The target was a nucleotidyltransferase family protein from unclassified Lentisphaerota, possibly a single domain of it.

Target sequence: MPQLNRLTKLSNAIRQMARRHNVAKVYVFGSCARGEENAESDIDILVEPNDQASLFDFMNLQDDLENLLQSKVDLVSKRGLHPYIKDDILKEAIEL

Starting nanobody binder, numbered sequentially along the chain: QVQLVESGGGLVQAGGSLRLSCAASGFTYDNAIDWWYRQAPGKEREWVAAIEVGDGDTWYADSVKGRFTISRDNAKNTVYLQMNSLKPEDTAVYYCNVVIELPDGPEEDYWGQGTQVTVSA

All structures and outcomes described here came from computational prediction, and none was measured in an experiment.

The first mutant changed the binder's tryptophan 35 to leucine and aspartate 109 to lysine, which was predicted to be deleterious relative to the starting design, the initial reference. Trp35, in CDR1, had packed against the target's Ala13, Gln16 and Met17 and hydrogen-bonded to Gln16. Asp109, in CDR3, had formed a salt bridge with target Arg20, which a lysine might repel. The mutant could not be placed reliably on the target.

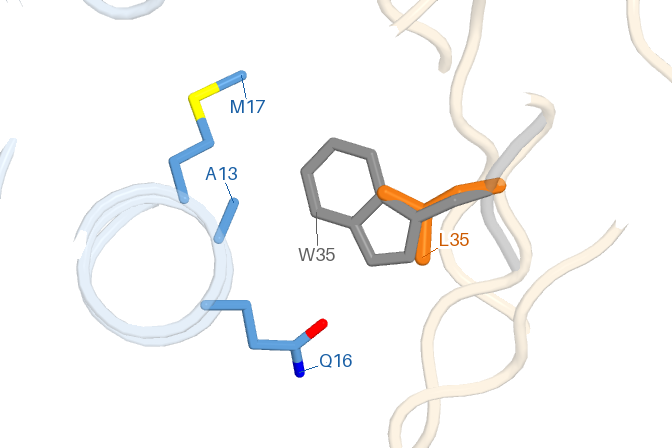
Tryptophan 35 to leucine, overlaid on the reference pose beside Ala13, Gln16 and Met17, with the old side chain gray, the new one orange and target residues blue. In every panel, a dashed line is a polar contact in that particular model; some don't hold up in repeat predictions, and the text doesn't count them.

Changing aspartate 57 to glutamate and glutamate 107 to glutamine was computed to be unfavorable. Asp57 in CDR2 had paired with target Lys9, and Glu107 in CDR3 with target Arg19. No dependable pose emerged, perhaps because one acid grew longer and the other lost its charge.

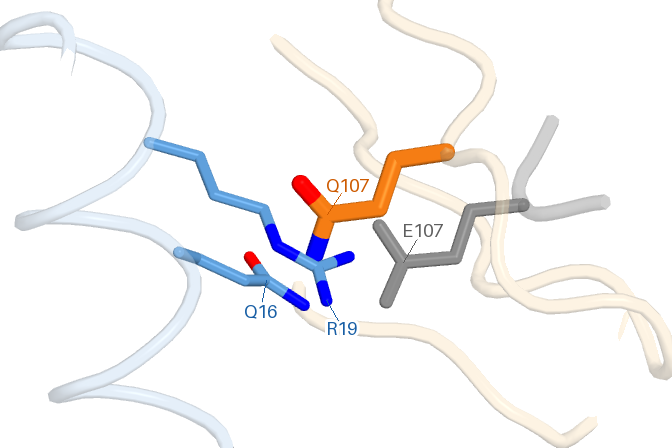
Glutamate 107 to glutamine, with target Gln16 and Arg19.

Two CDR3 substitutions, valine 99 to glutamate and glutamate 101 to tryptophan, were together predicted to be deleterious. Val99 had rested against target Gln16, and Glu101 had formed a salt bridge with target Arg15. Putting a charge at a packing position and removing one opposite an arginine could each explain why the pose became uncertain.

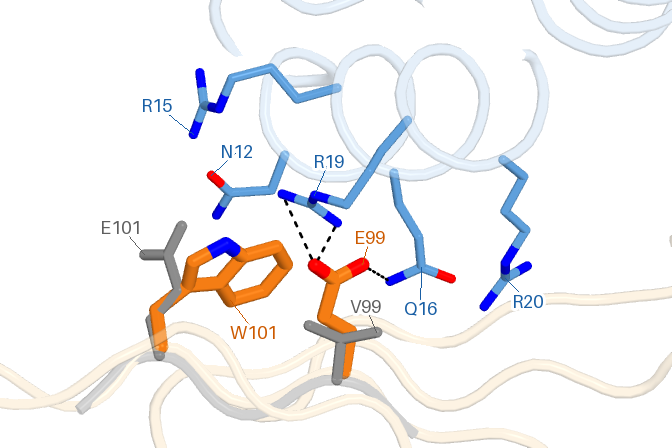
Valine 99 to glutamate and glutamate 101 to tryptophan, near target Arg15 and Gln16.

For aspartate 57 to glutamine with aspartate 109 to phenylalanine, the computed effect was unfavorable. Neither neutral replacement could form the salt bridges that the aspartates had made to target Lys9 and Arg20, which may be why no trustworthy complex was obtained.

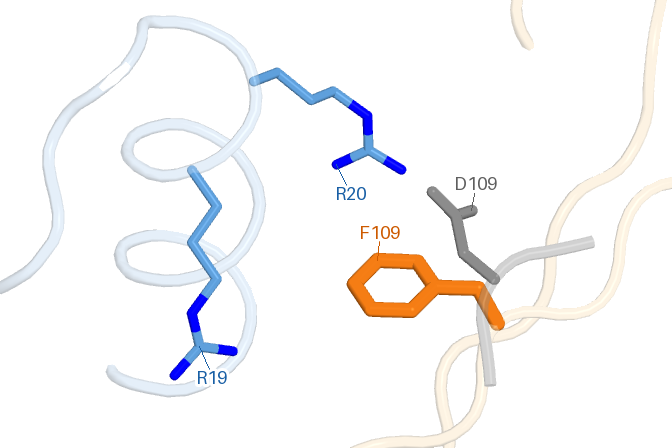
Aspartate 109 to phenylalanine, with target Arg19 and Arg20.

Alanine 32 to glycine, combined with tryptophan 59 to methionine, was predicted to be beneficial, and this mutant became the reference. Position 32, in CDR1, made no persistent target contact with either residue. In CDR2, Met59 kept the tryptophan's packing against target Leu10 and Leu68 and also reached Ala13, as might suit a flexible nonpolar chain. Binder Trp47 gained contact with Leu68, while binder Asp62 left target Asn67. The gain could not be assigned to either substitution alone.

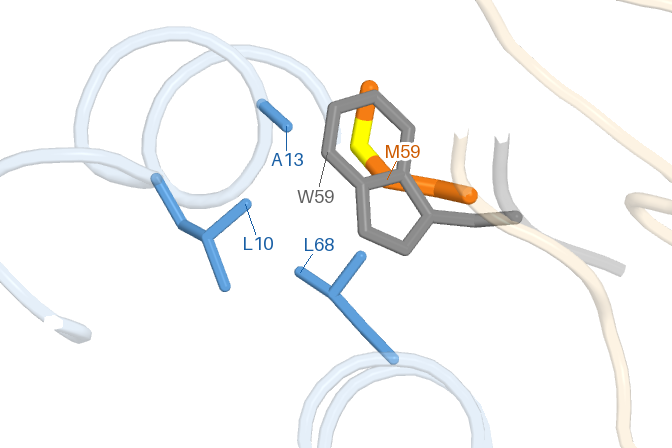
Tryptophan 59 to methionine, with target Leu10, Ala13 and Leu68.

The mutant carrying tryptophan 35 to tyrosine and glutamate 101 to glycine was computed to be strongly unfavorable. In the reference, both original residues hydrogen-bonded to target Gln16, and Trp35 also lay against Ala13 and Met17. The mutant had no well-defined pose, possibly because glycine removed one hydrogen-bonding group and tyrosine repositioned the other.

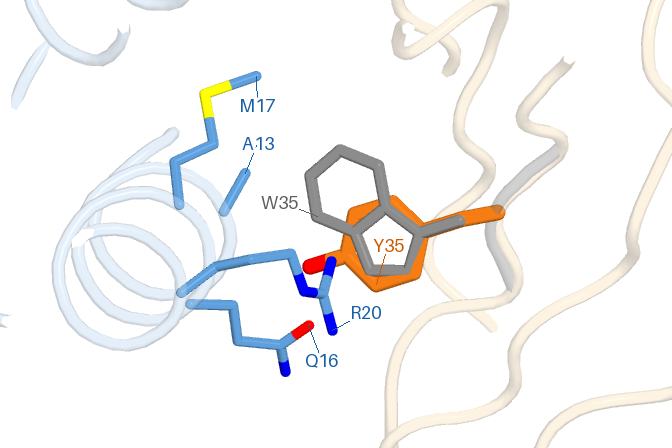
Tryptophan 35 to tyrosine, overlaid on the reference pose near target Ala13, Gln16 and Met17.

Pairing tryptophan 35 to leucine with asparagine 97 to serine was predicted to be highly beneficial, and both were carried into a new reference. Leu35 only grazed target Ala13 and Gln16, giving up the tryptophan's packing and hydrogen bond. In CDR3, Asn97 had hydrogen-bonded to target Arg20, whereas Ser97 bonded to Gln16. The binder's framework joined in: Tyr37 packed against and hydrogen-bonded to Gln16, and the Arg45 backbone bonded to Arg20. Binder Ile33 lost contact with Gln16, Met59 with Ala13, and Asp109 its salt bridge to Arg20.

The smaller side chains may have let the target helix settle against the framework. Leu35 had also been in the first mutant, so its effect apparently depended on the accompanying residues.

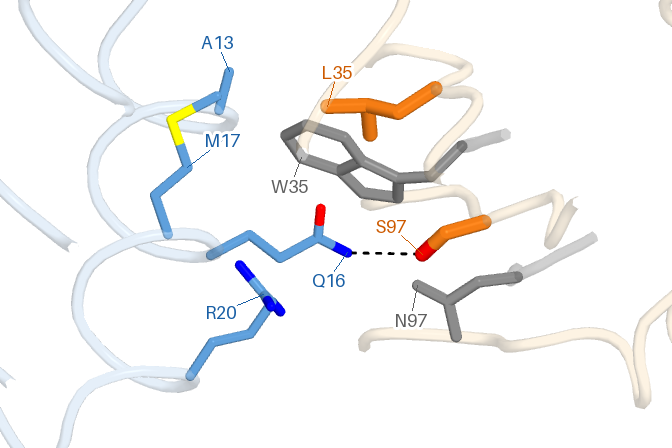
Tryptophan 35 to leucine and asparagine 97 to serine, with target Ala13, Gln16, Met17 and Arg20.

A mutant with leucine 35 to tryptophan and glutamate 52 to tryptophan was computed to be markedly unfavorable. Trp35 recovered its contacts with target Ala13, Gln16 and Met17, and position 52, in CDR2, moved from target Lys9 to Leu10 and Ala13. Binder Tyr37, Ser97 and Asp109 engaged Arg20, but the links from Tyr37 to Gln16 and from the Arg45 backbone to Arg20 disappeared. The added bulk seemed to undo a fit that mattered more than the new packing.

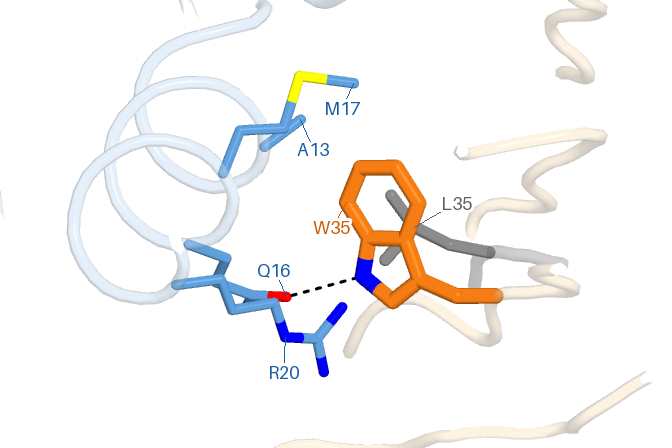
Leucine 35 to tryptophan, with target Ala13, Gln16, Met17 and Arg20.

Leucine 35 to tyrosine plus aspartate 55 to lysine was predicted to be severely deleterious. Asp55, in CDR2, had formed a salt bridge with target Lys9, so the substitution would set two positive charges together. Tyrosine also added bulk where leucine had lightly touched target Ala13 and Gln16. No reliable pose was found.

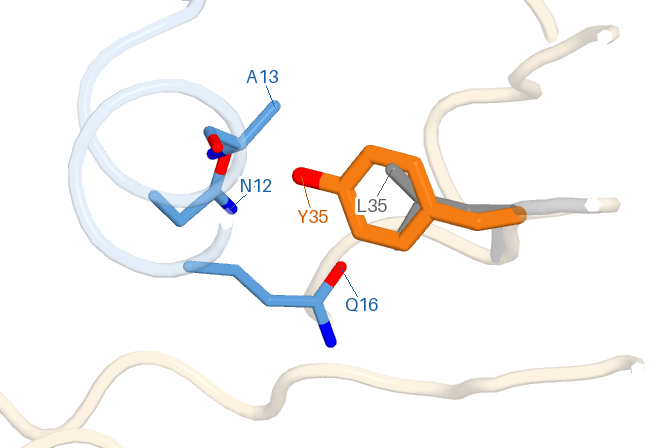
Leucine 35 to tyrosine, overlaid on the reference pose near target Asn12, Ala13 and Gln16.

Substituting aspartate 57 to lysine and valine 99 to alanine had a large unfavorable computed effect, and left the binder's placement uncertain. Charge reversal probably turned the salt bridge to target Lys9 into repulsion, while alanine offered less surface to target Asn12 and Gln16, where Val99 had packed.

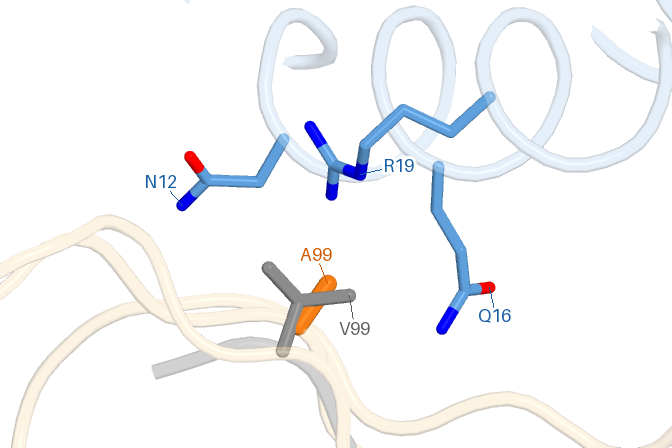
Valine 99 to alanine, with target Asn12, Gln16 and Arg19.

With aspartate 55 to tyrosine and serine 97 to glycine, the prediction was strongly deleterious. The pair removed an acid that had bound target Lys9 and a hydroxyl that had bound target Gln16. Either loss could have accounted for the absence of a credible pose.

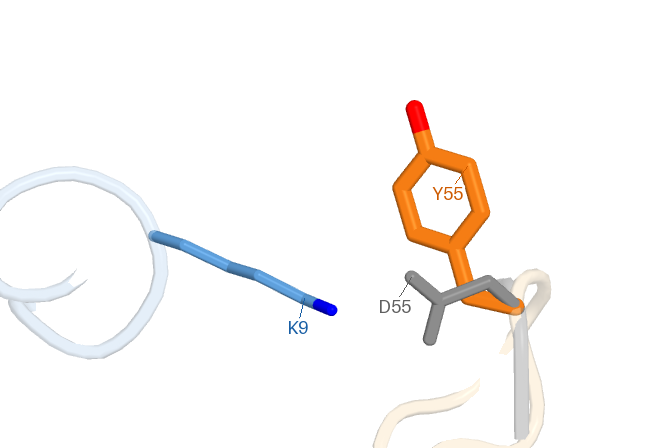
Aspartate 55 to tyrosine, overlaid on the reference pose beside target Lys9.

In CDR2, aspartate 57 to glycine and methionine 59 to glutamine were jointly computed to be very unfavorable. Glycine could not pair with target Lys9, and a polar amide was presumably a poorer neighbor than methionine for target Leu10 and Leu68. The modelled complex was too uncertain to show new contacts.

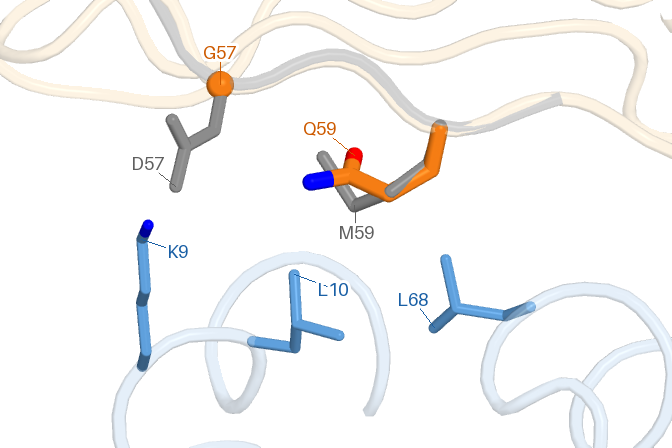
Methionine 59 to glutamine and aspartate 57 to glycine, overlaid on the reference pose with target Lys9, Leu10 and Leu68.

Serine 97 to asparagine, together with valine 99 to isoleucine, was predicted to be highly deleterious. Both original residues had contacted target Gln16, and Val99 also Asn12. The substitutions preserved chemical character but added size, so crowding was a plausible reason that no convincing pose remained.

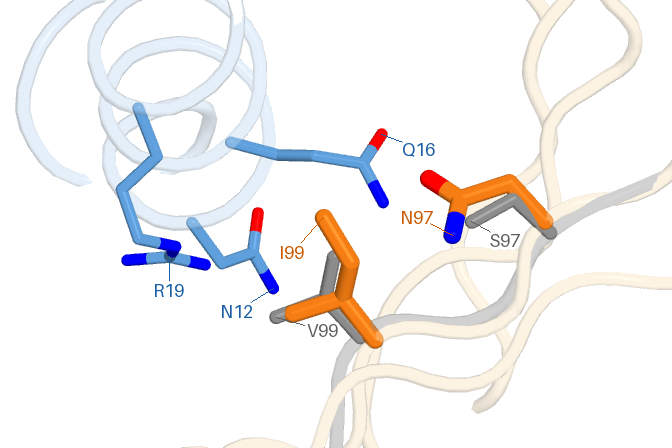
Valine 99 to isoleucine and serine 97 to asparagine, with target Asn12, Gln16 and Arg19.

The computed effect of glycine 32 to aspartate with aspartate 55 to valine was unfavorable. Position 32 only brushed target Asn12, before and after. Val55 made no lasting contact in place of the salt bridge to target Lys9, the likelier cost. Binder Ile33 also lost its packing against Asn12, although Asp109 gained a hydrogen bond to target Gln16.

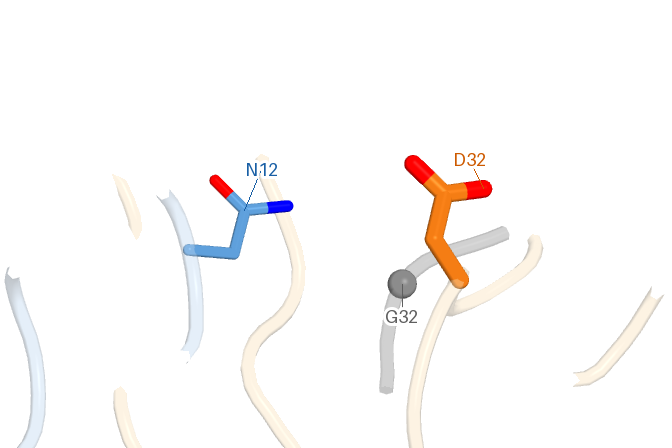
Glycine 32 to aspartate, with target Asn12.

Methionine 59 to tryptophan and glutamate 107 to aspartate were predicted to be beneficial together, and the reference took on both. The restored Trp59 packed against target Lys9 and Leu10, where methionine had met Leu10 and Leu68. Asp107 kept salt bridges to target Arg15 and Arg19 but packed only against Arg19. Binder Glu101 gained packing and a hydrogen bond with target Asn12, while Glu52 left Lys9 and the Asp62 backbone lost a bond to target Asn67. These exchanges did not clearly explain the gain, and position 59 evidently accepted either large nonpolar residue.

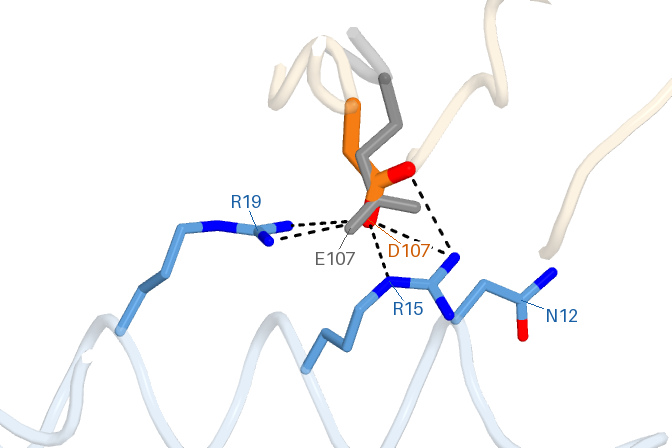
Glutamate 107 to aspartate, with target Asn12, Arg15 and Arg19.

Tyrosine 29 to phenylalanine with glutamate 101 to aspartate was computed to be unfavorable. Position 29, in CDR1, had no consistent target contact in either form. The shorter Asp101 traded its contacts with target Asn12 for a salt bridge to Arg15. Binder Asp62 regained its backbone bond to target Asn67, and Asp109 engaged Gln16. The loss at Asn12 may have outweighed these additions, but the contacts alone did not settle it.

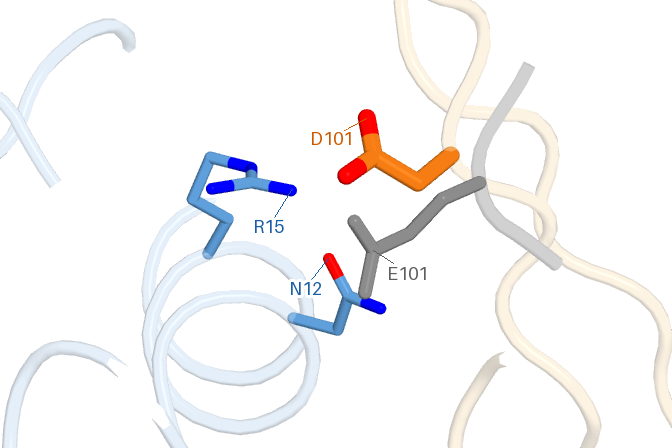
Glutamate 101 to aspartate, with target Asn12 and Arg15.

Changing aspartate 55 to glutamine and serine 97 to aspartate was predicted to be strongly deleterious, with no dependable placement. Glutamine lacked the charge that had paired with target Lys9, and aspartate may have been too large or too charged for the serine's site beside target Gln16.

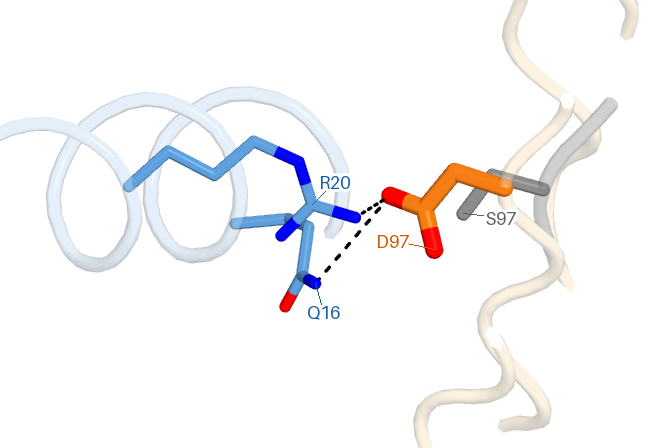
Serine 97 to aspartate, with target Gln16 and Arg20.

The best design was therefore the standing reference, which differed from the start by alanine 32 to glycine, tryptophan 35 to leucine, asparagine 97 to serine and glutamate 107 to aspartate. It was predicted to be much better than the start, with a confidently modelled interface.

Final sequence: QVQLVESGGGLVQAGGSLRLSCAASGFTYDNGIDLWYRQAPGKEREWVAAIEVGDGDTWYADSVKGRFTISRDNAKNTVYLQMNSLKPEDTAVYYCSVVIELPDGPDEDYWGQGTQVTVSA

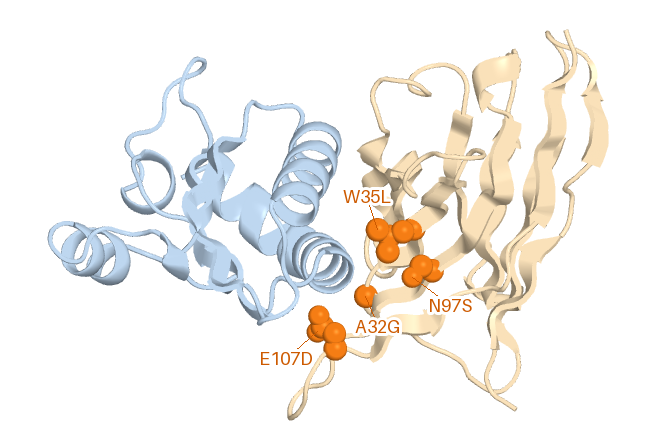
The whole final complex, with the target pale blue, the binder pale orange and side chains that differ from the start as orange spheres.

Overall, the predictions favored acids facing the target's basic residues: binder Asp55 and Asp57 at Lys9, Asp107 at Arg15 and Arg19, and Asp109 at Arg19. Around target Gln16 they favored modest size, with Leu35, a hydrogen-bonding Ser97 and Val99, alongside framework Tyr37 and Trp111 packed against Gln16 and Arg20. Target Asn12 was met by binder Ile33, Val99 and the longer acid Glu101. Large nonpolar residues suited the target's hydrophobic patch, with tryptophan or methionine at binder position 59 against Leu10, and Trp47 against Met17 and Leu68. At the edge, binder Asp62, Lys65 and the Tyr60 backbone hydrogen-bonded to target Gln70.

The predictions argued against neutralizing or reversing the acids, putting a polar residue at position 59, resizing positions 97 and 99 from serine and valine, or returning an aromatic ring to position 35 once the framework had engaged Gln16. Because every mutant carried two substitutions, each of these single-position preferences remained an inference.